Q: A threonine on a loop of the target offers both its backbone and its hydroxyl for hydrogen bonding, right beside a hydrophobic patch. The target is ketohydroxyglutarate aldolase from Candidatus Accumulibacter vicinus.

Its sequence is: MNEDLLDAVIVTIDDQHLESIQTVADALTLAGMKVSGVLPTVGIISGSVARAAISTLKTVRGVAAVELDQEMRAIGSPRQQ

The starting minibinder, 74 residues long, is: SSMTEEEFREITKEAARELLRQMAGDLLSDEEIEERVRIIVFYFERAQRKKGVKYESPEEVREAAREVAREVLA

This is the structural model for those sequences.
Amino acid sequence: MNEDLLDAVIVTIDDQHLESIQTVADALTLAGMKVSGVLPTVGIISGSVARAAISTLKTVRGVAAVELDQEMRAIGSPRQQ
Amino acid sequence: SSMTEEEFREITKEAARELLRQMAGDLLSDEEIEERVRIIVFYFERAQRKKGVKYESPEEVREAAREVAREVLA
């Protein structure tokens, strides 16, 4: 059963939502993402999410892309980010 | 002259490492700091490729790297 597996993800925020990046982060949390970093300088919100919920993250207003973060997965677990 | 990818990476690494040690050196081991430095560099290189972010000088890179390091620690 794979119910508790979370994948590390990088969410790219479109430029028009950078000034409201916390609003986007809150919406991502409601969509199931465990946010670990809000990085406006590089336009990224980082964290973890169940693999099945990745498609939902892509629908959030202000999200330009969602990518699996294989670099973060190789370094450590989501709890240590 | 323009910065090479290697020069950009090294400047980013050194600035991020310095700030992380200043702000969190008592809380994070050297290994934990290096993990965050690697992540910060990855995010910076990704922003250049995906969003077209360009820096005109080494000092602009240092300032941005310091800011991202602060954001990572928040």

How do they meet?

A: Binder helix 2 lies across target I10, L39, V42 and I44, while helix 3 meets that threonine, T41. All structures and binding outcomes here are computed predictions, not measurements. Each binder mutant is compared with the reference, the best design so far.

Q: Binder F42 rests on target I10, and binder K51 bonds to the target's I13 backbone and D15. Frankly, is F42→V with K51→H bad news for binding?

A: Yes, predicted binding suffers badly, and no reliable pose emerges. Losing the lysine's salt bridge may be responsible, but the mutations can't be separated.

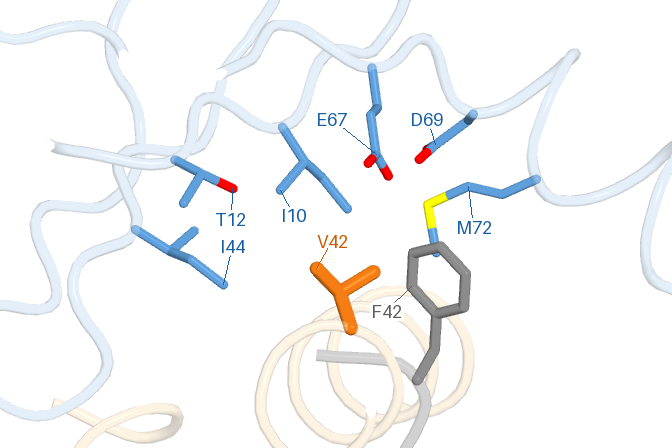
F42→V near target I10, I44 and M72, with the old side chain gray, the new one orange and target residues blue. These views use one predicted model apiece and draw its polar contacts as dashes; only those that persist from model to model count as bonds in the text.

Q: Binder L27, in helix 1, has no lasting target contact. Might L27→D with K51→Q, replacing that same lysine, bind more poorly?

A: Yes, far poorer binding is expected, with no dependable placement. Glutamine cannot form a salt bridge with target D15, though a charge at binder position 27 could also disturb the fold.

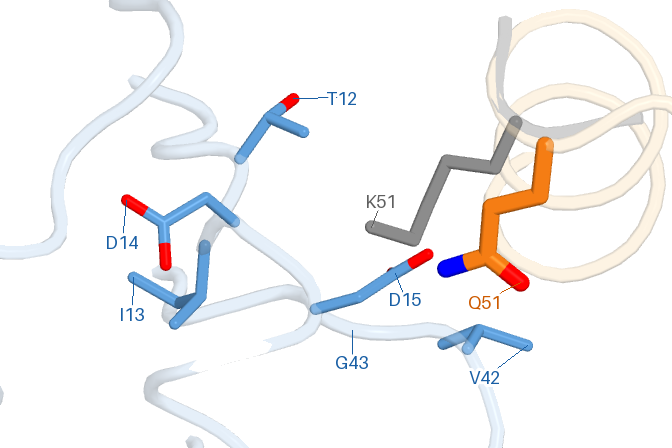
K51→Q, overlaid on the reference pose, near target I13 and D15.

Q: Binder R46 touches target I10, hydrogen-bonds to target T12 and pairs with target E67. Does R46→F raise, lower or preserve binding?

A: It raises predicted binding, and this mutant becomes the reference. The ring lies against target I10, I44 and E67, and binder K51 gains contact with target T12 and G43. Covering the isoleucines apparently outweighs the lost polar bonds.

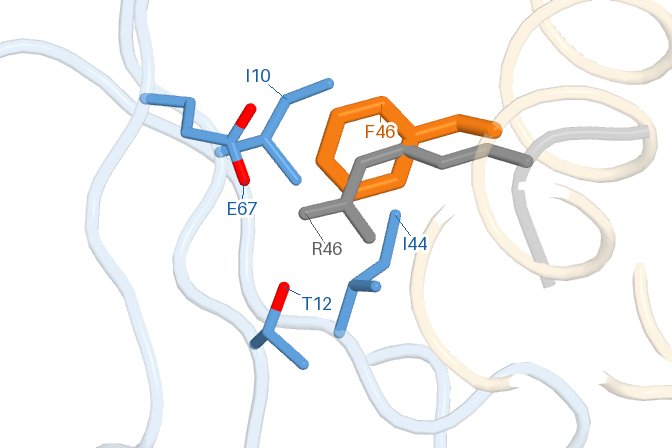
R46→F among target I10, T12, I44 and E67.

Q: Binder Y43 sits on target I10, L39 and I44 and hydrogen-bonds to target S46, while binder E32 has no regular partner. Is E32→Y with Y43→F bad news?

A: Yes, modelled binding falls sharply. F43 touches target L39, I44, S46 and M72, without the hydrogen bond, and Y32 stays off the interface. Either mutation could be responsible.

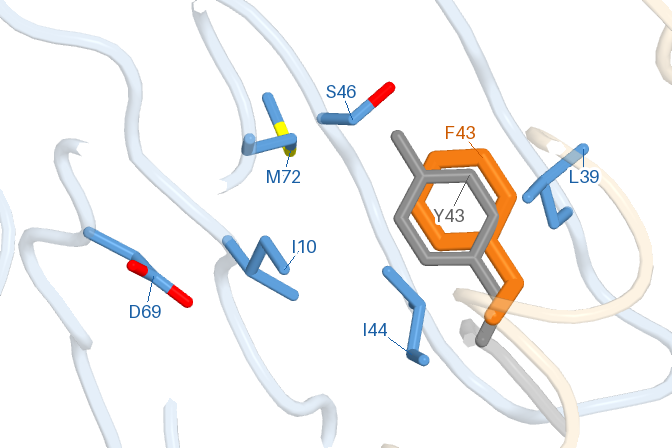
Y43→F near target L39, I44, S46 and M72.

Q: Y43→T shortens that same tyrosine, and L73→T changes a residue with no stable hold on the target. Should this mutant bind more poorly?

A: Yes, it should bind far more poorly, and its pose is uncertain. Threonine is probably too small to cover the hydrophobic patch, although L73→T may contribute.

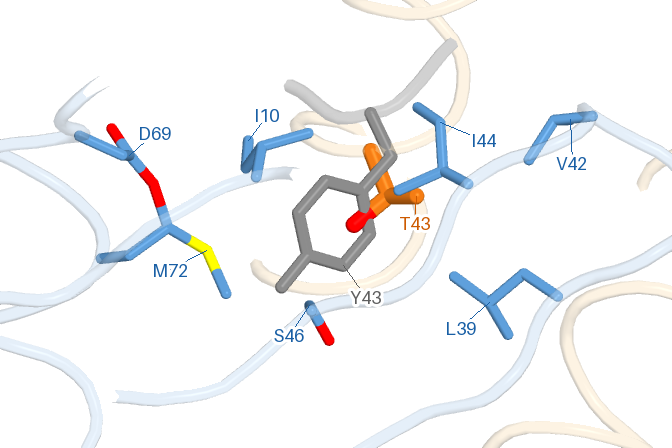
Y43→T beside target I10, L39, I44 and S46.

Q: Binder I39 leans on target M72, and binder F44 on target V42. Which way does I39→E with F44→M move binding?

A: Upward, by prediction, so both join the reference. The pose shifts: E39 forms a salt bridge with target R73, M44 only grazes target V42, and binder F42 and F46 reach target M72. The charge pair and the repacking may both help, but neither mutation is isolated.

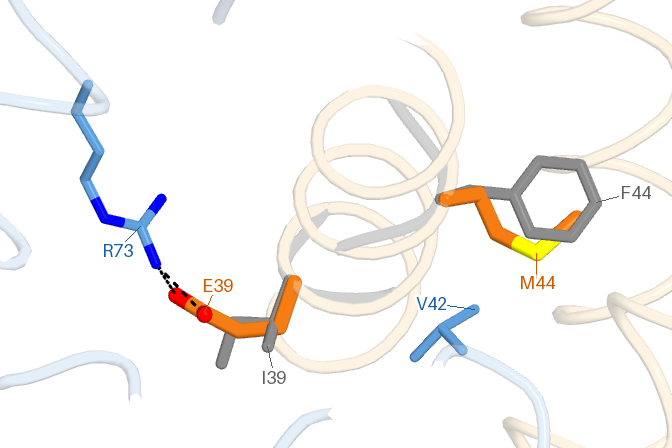
I39→E and F44→M with target R73 and V42, the old binder overlaid on the new pose.

Q: The binder's own E67 touches target T41. Is E67→R bad news?

A: No, the prediction is neutral, and the reference stays. Arginine touches target T41 too, suggesting that this contact tolerates either charge.

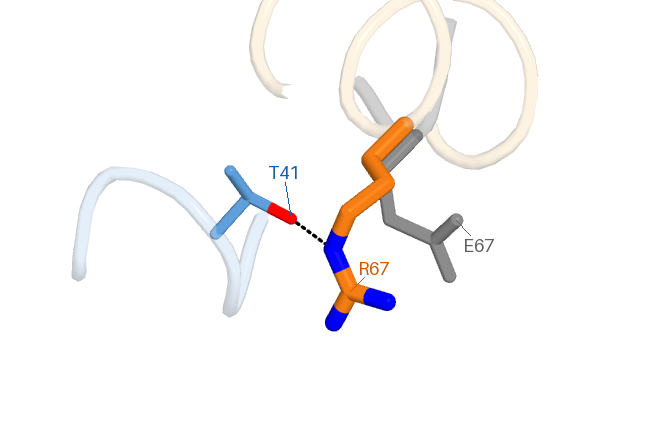
Binder E67→R beside target T41.

Q: Binder E71 lies against target L39, P40 and T41, bonding to the threonine's backbone and side chain. Binder R9 has no persistent contact. Might R9→I with E71→R weaken binding?

A: Yes, much weaker binding is expected, with no trustworthy pose. Arginine cannot accept hydrogen bonds as a carboxylate does, a likely cause, though R9→I comes along with it.

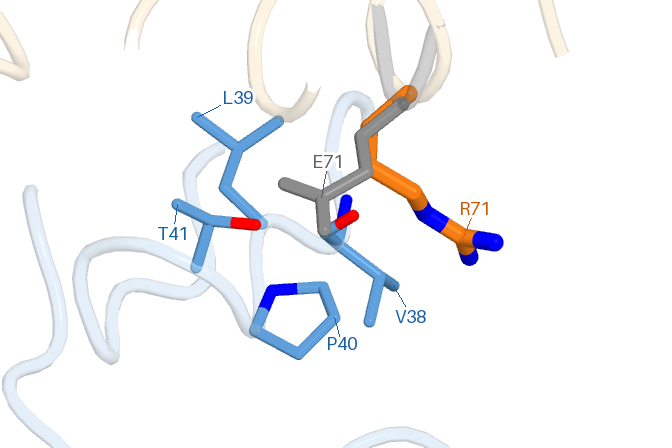
Binder E71→R, overlaid on the reference pose, near target L39, P40 and T41.

Q: Binder Y43 now contacts target L39, I44 and S46 without a hydrogen bond. Does Y43→F alone raise, lower or preserve binding?

A: It roughly preserves predicted binding and isn't adopted. F43 keeps those contacts and adds target I10, so the hydroxyl seems dispensable here. That casts suspicion on E32→Y in the earlier pair, although the reference has since changed.

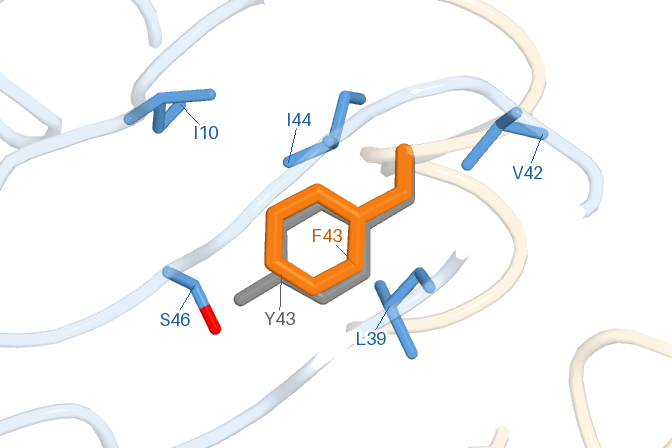
Y43→F among target I10, L39, I44 and S46.

Q: Binder V68 presses against target T41. Honestly, is V68→A bad news?

A: Yes, computed binding suffers greatly. Alanine merely brushes target L39 and T41. With no other mutation involved, valine's extra bulk appears important for seating helix 3 against the loop.

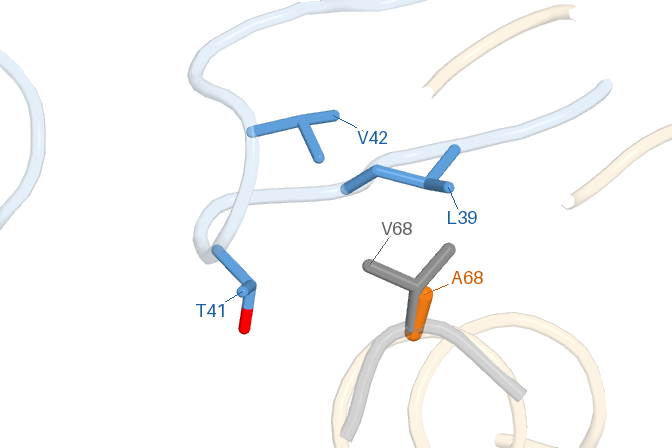
V68→A near target L39, T41 and V42.

Q: Binder F42 now meets target I10, M72 and R73, and binder A47 meets target V42. Would F42→D with A47→Y be expected to bind less well?

A: Yes, far less well in the prediction, which finds no convincing pose. A charge beside target I10 or crowding at target V42 could explain it.

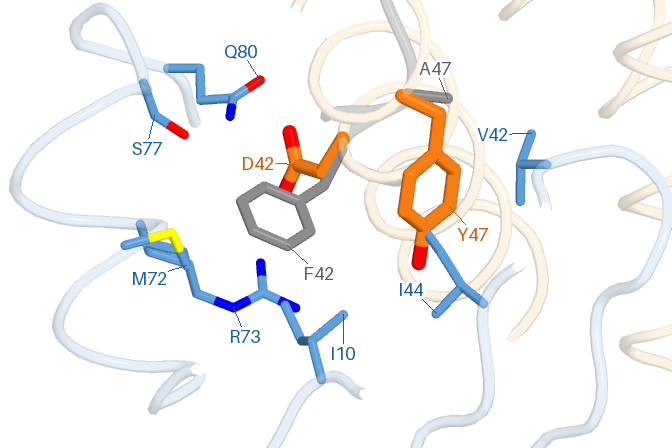
F42→D and A47→Y, overlaid on the reference pose, near target I10, V42, M72 and R73.

Q: F42→A removes that same ring, and K51→M replaces the lysine contacting target T12, I13, D15 and G43. Does binding rise, fall or hold?

A: It is predicted to fall. A42 keeps only target R73, and M51 only target T12. Methionine has similar reach but no charged amine, so the missing backbone bond and salt bridge plausibly contribute, perhaps alongside the lost ring.

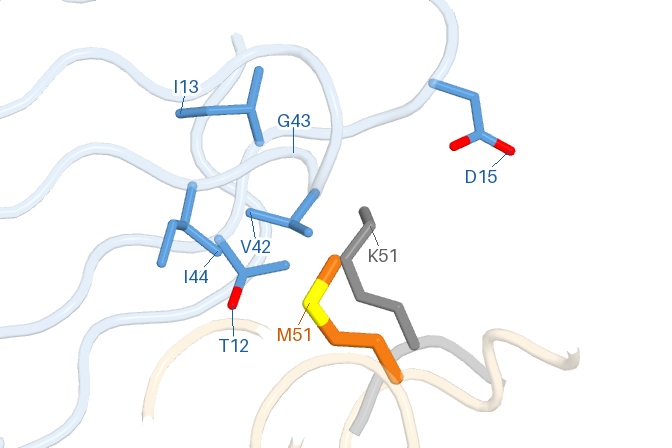
K51→M near target T12, I13, D15 and G43.

Q: Binder F46 covers target I10, I44 and M72, and binder K50 pairs with target E67. Is F46→M with K50→R bad news?

A: Yes, predicted binding suffers. Yet M46 has the same neighbours and R50 keeps the salt bridge, so the contacts don't explain it. A rigid ring may simply fit better than a flexible chain.

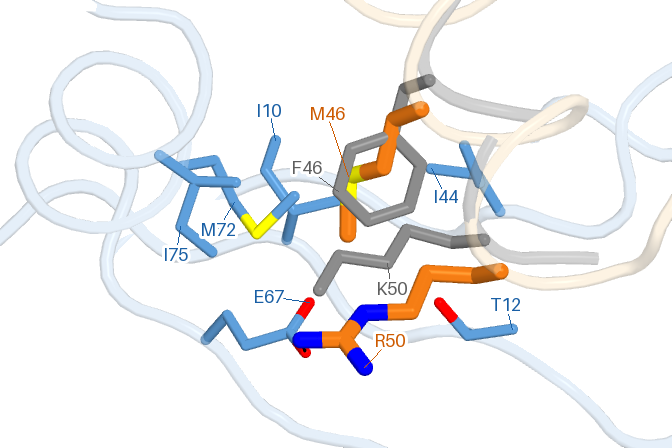
F46→M and K50→R near target I10, I44, E67 and M72.

Q: Binder M44 skims target V42, while binder R38 and E45 have no consistent contacts. Might R38→S, M44→F and E45→T together bind more poorly?

A: Yes, poorer binding is expected. F44 regains fuller contact with target V42, and the other two still make none, which leaves the drop unexplained. Serine and threonine might destabilize the helix.

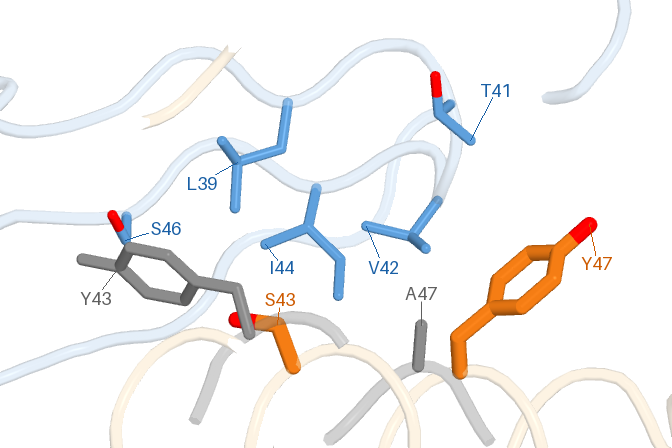
M44→F and E45→T with target V42 and Q80.

Q: E71→V replaces the glutamate bonded to target T41, and V72→Y a valine just reaching target L39. Do they raise, lower or preserve binding?

A: They lower predicted binding steeply. V71 touches only target L39, Y72 finds no lasting partner, and binder V68 loses target T41. As with E71→R, the glutamate's hydrogen bonds are the likeliest loss.

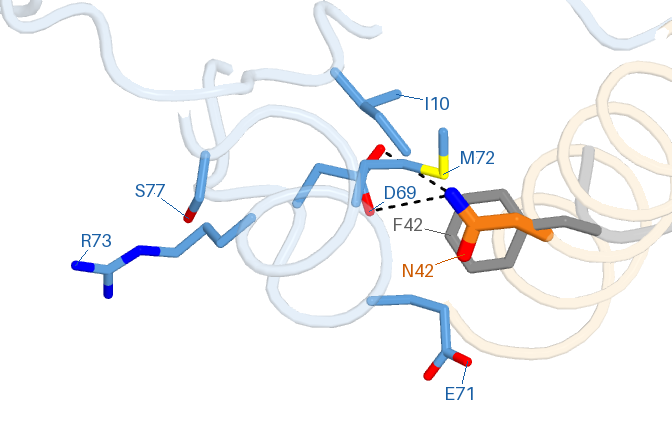
Binder E71→V and V72→Y beside target L39, P40 and T41.

Q: Binder Y43 covers target L39, I44 and S46, binder A47 meets target V42, and binder A64 grazes target T41. Are Y43→S, A47→Y and A64→Q bad news?

A: Yes, modelled binding suffers severely. The pose shifts, with Y47 on target V42 and Q64 on target T41, but S43 hardly reaches the patch. Losing that ring probably hurts, and the bulk at position 47 may displace the helix.

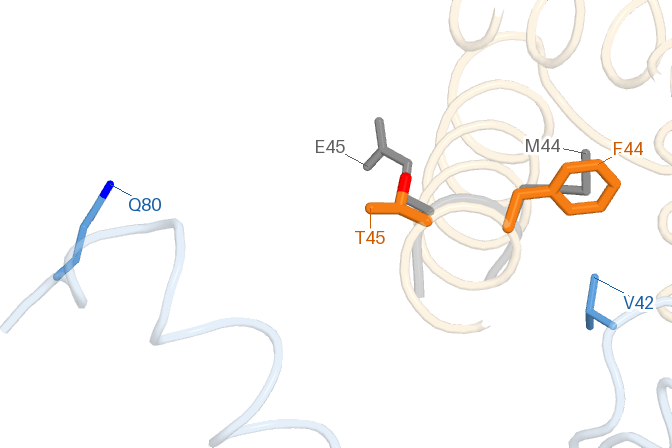
Y43→S and A47→Y near target L39, V42, I44 and S46.

Q: F42→N alone replaces the ring on target I10, M72 and R73. Should binding be poorer?

A: No, it should be similar, and the reference is unchanged. In a shifted pose, N42 hydrogen-bonds to target D69 and touches target E71 and M72. These contacts may compensate for the ring, which points toward the accompanying mutations in the earlier position 42 mutants without proving them responsible.

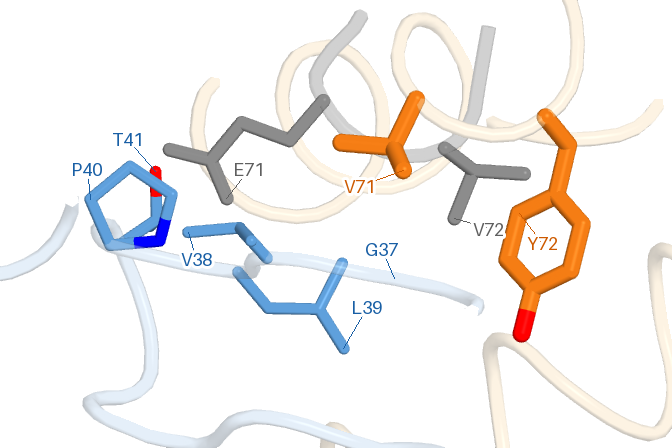
F42→N near target I10, D69, E71 and M72.

Q: Binder Y43 lies on target L39, I44 and S46, binder E67 touches target T41, and V53, in a binder loop, has no firm contact. Do Y43→F, V53→I and E67→R raise, lower or preserve binding?

A: They raise predicted binding, and all are kept. F43 adds target I10, R67 stays on target T41, and I53 reaches target V42. Since the other two are neutral singly, isoleucine's extra reach is the likeliest cause, though they may act together.

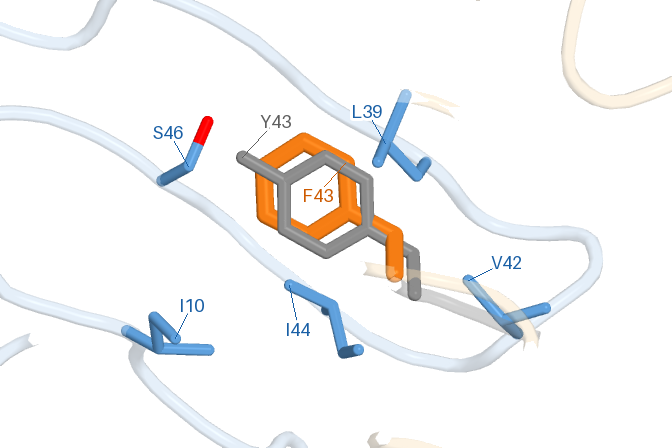
Y43→F against target I10, L39, I44 and S46.

Q: Which design comes out best overall?

A: The one carrying I39→E, Y43→F, F44→M, R46→F, V53→I and E67→R, which is predicted to bind far better than the start, with a confidently modelled interface.

Its sequence is: SSMTEEEFREITKEAARELLRQMAGDLLSDEEIEERVREIVFFMEFAQRKKGIKYESPEEVREAARRVAREVLA

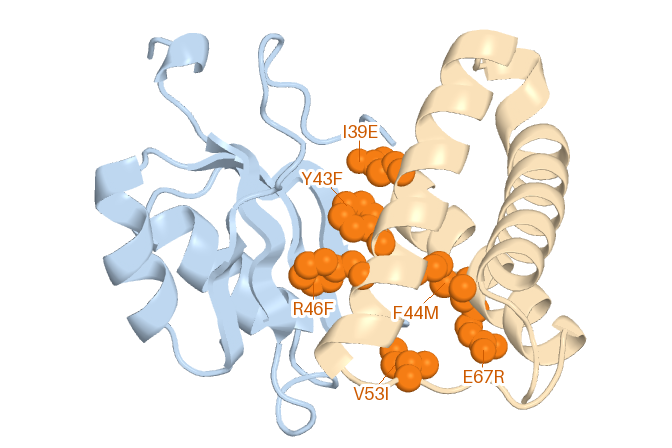
The final complex, with the target pale blue, the binder pale orange and side chains that differ from the start as orange spheres.

Q: What does this target want from a binder?

A: The predictions favor aromatic rings at binder positions 43 and 46, covering the patch formed by target I10, L39 and I44, with a small A47 and an aliphatic I53 against target V42. Around that centre, they favor binder K51 bonding to the target's I13 backbone and D15, and binder K50 pairing with target E67. At target T41, they favor binder E71 for hydrogen bonds and binder V68 for packing.

Binder position 42 tolerates asparagine, and position 67 either glutamate or arginine. Binder E39 and M44 help as a pair when introduced, though neither is a main contact in the final pose. The clearest change to avoid is trimming V68 to alanine. On the less direct evidence of combined mutations, the predictions also disfavor replacing binder K51 or E71, removing the ring at 43 or 46, and putting a bulky residue at 47.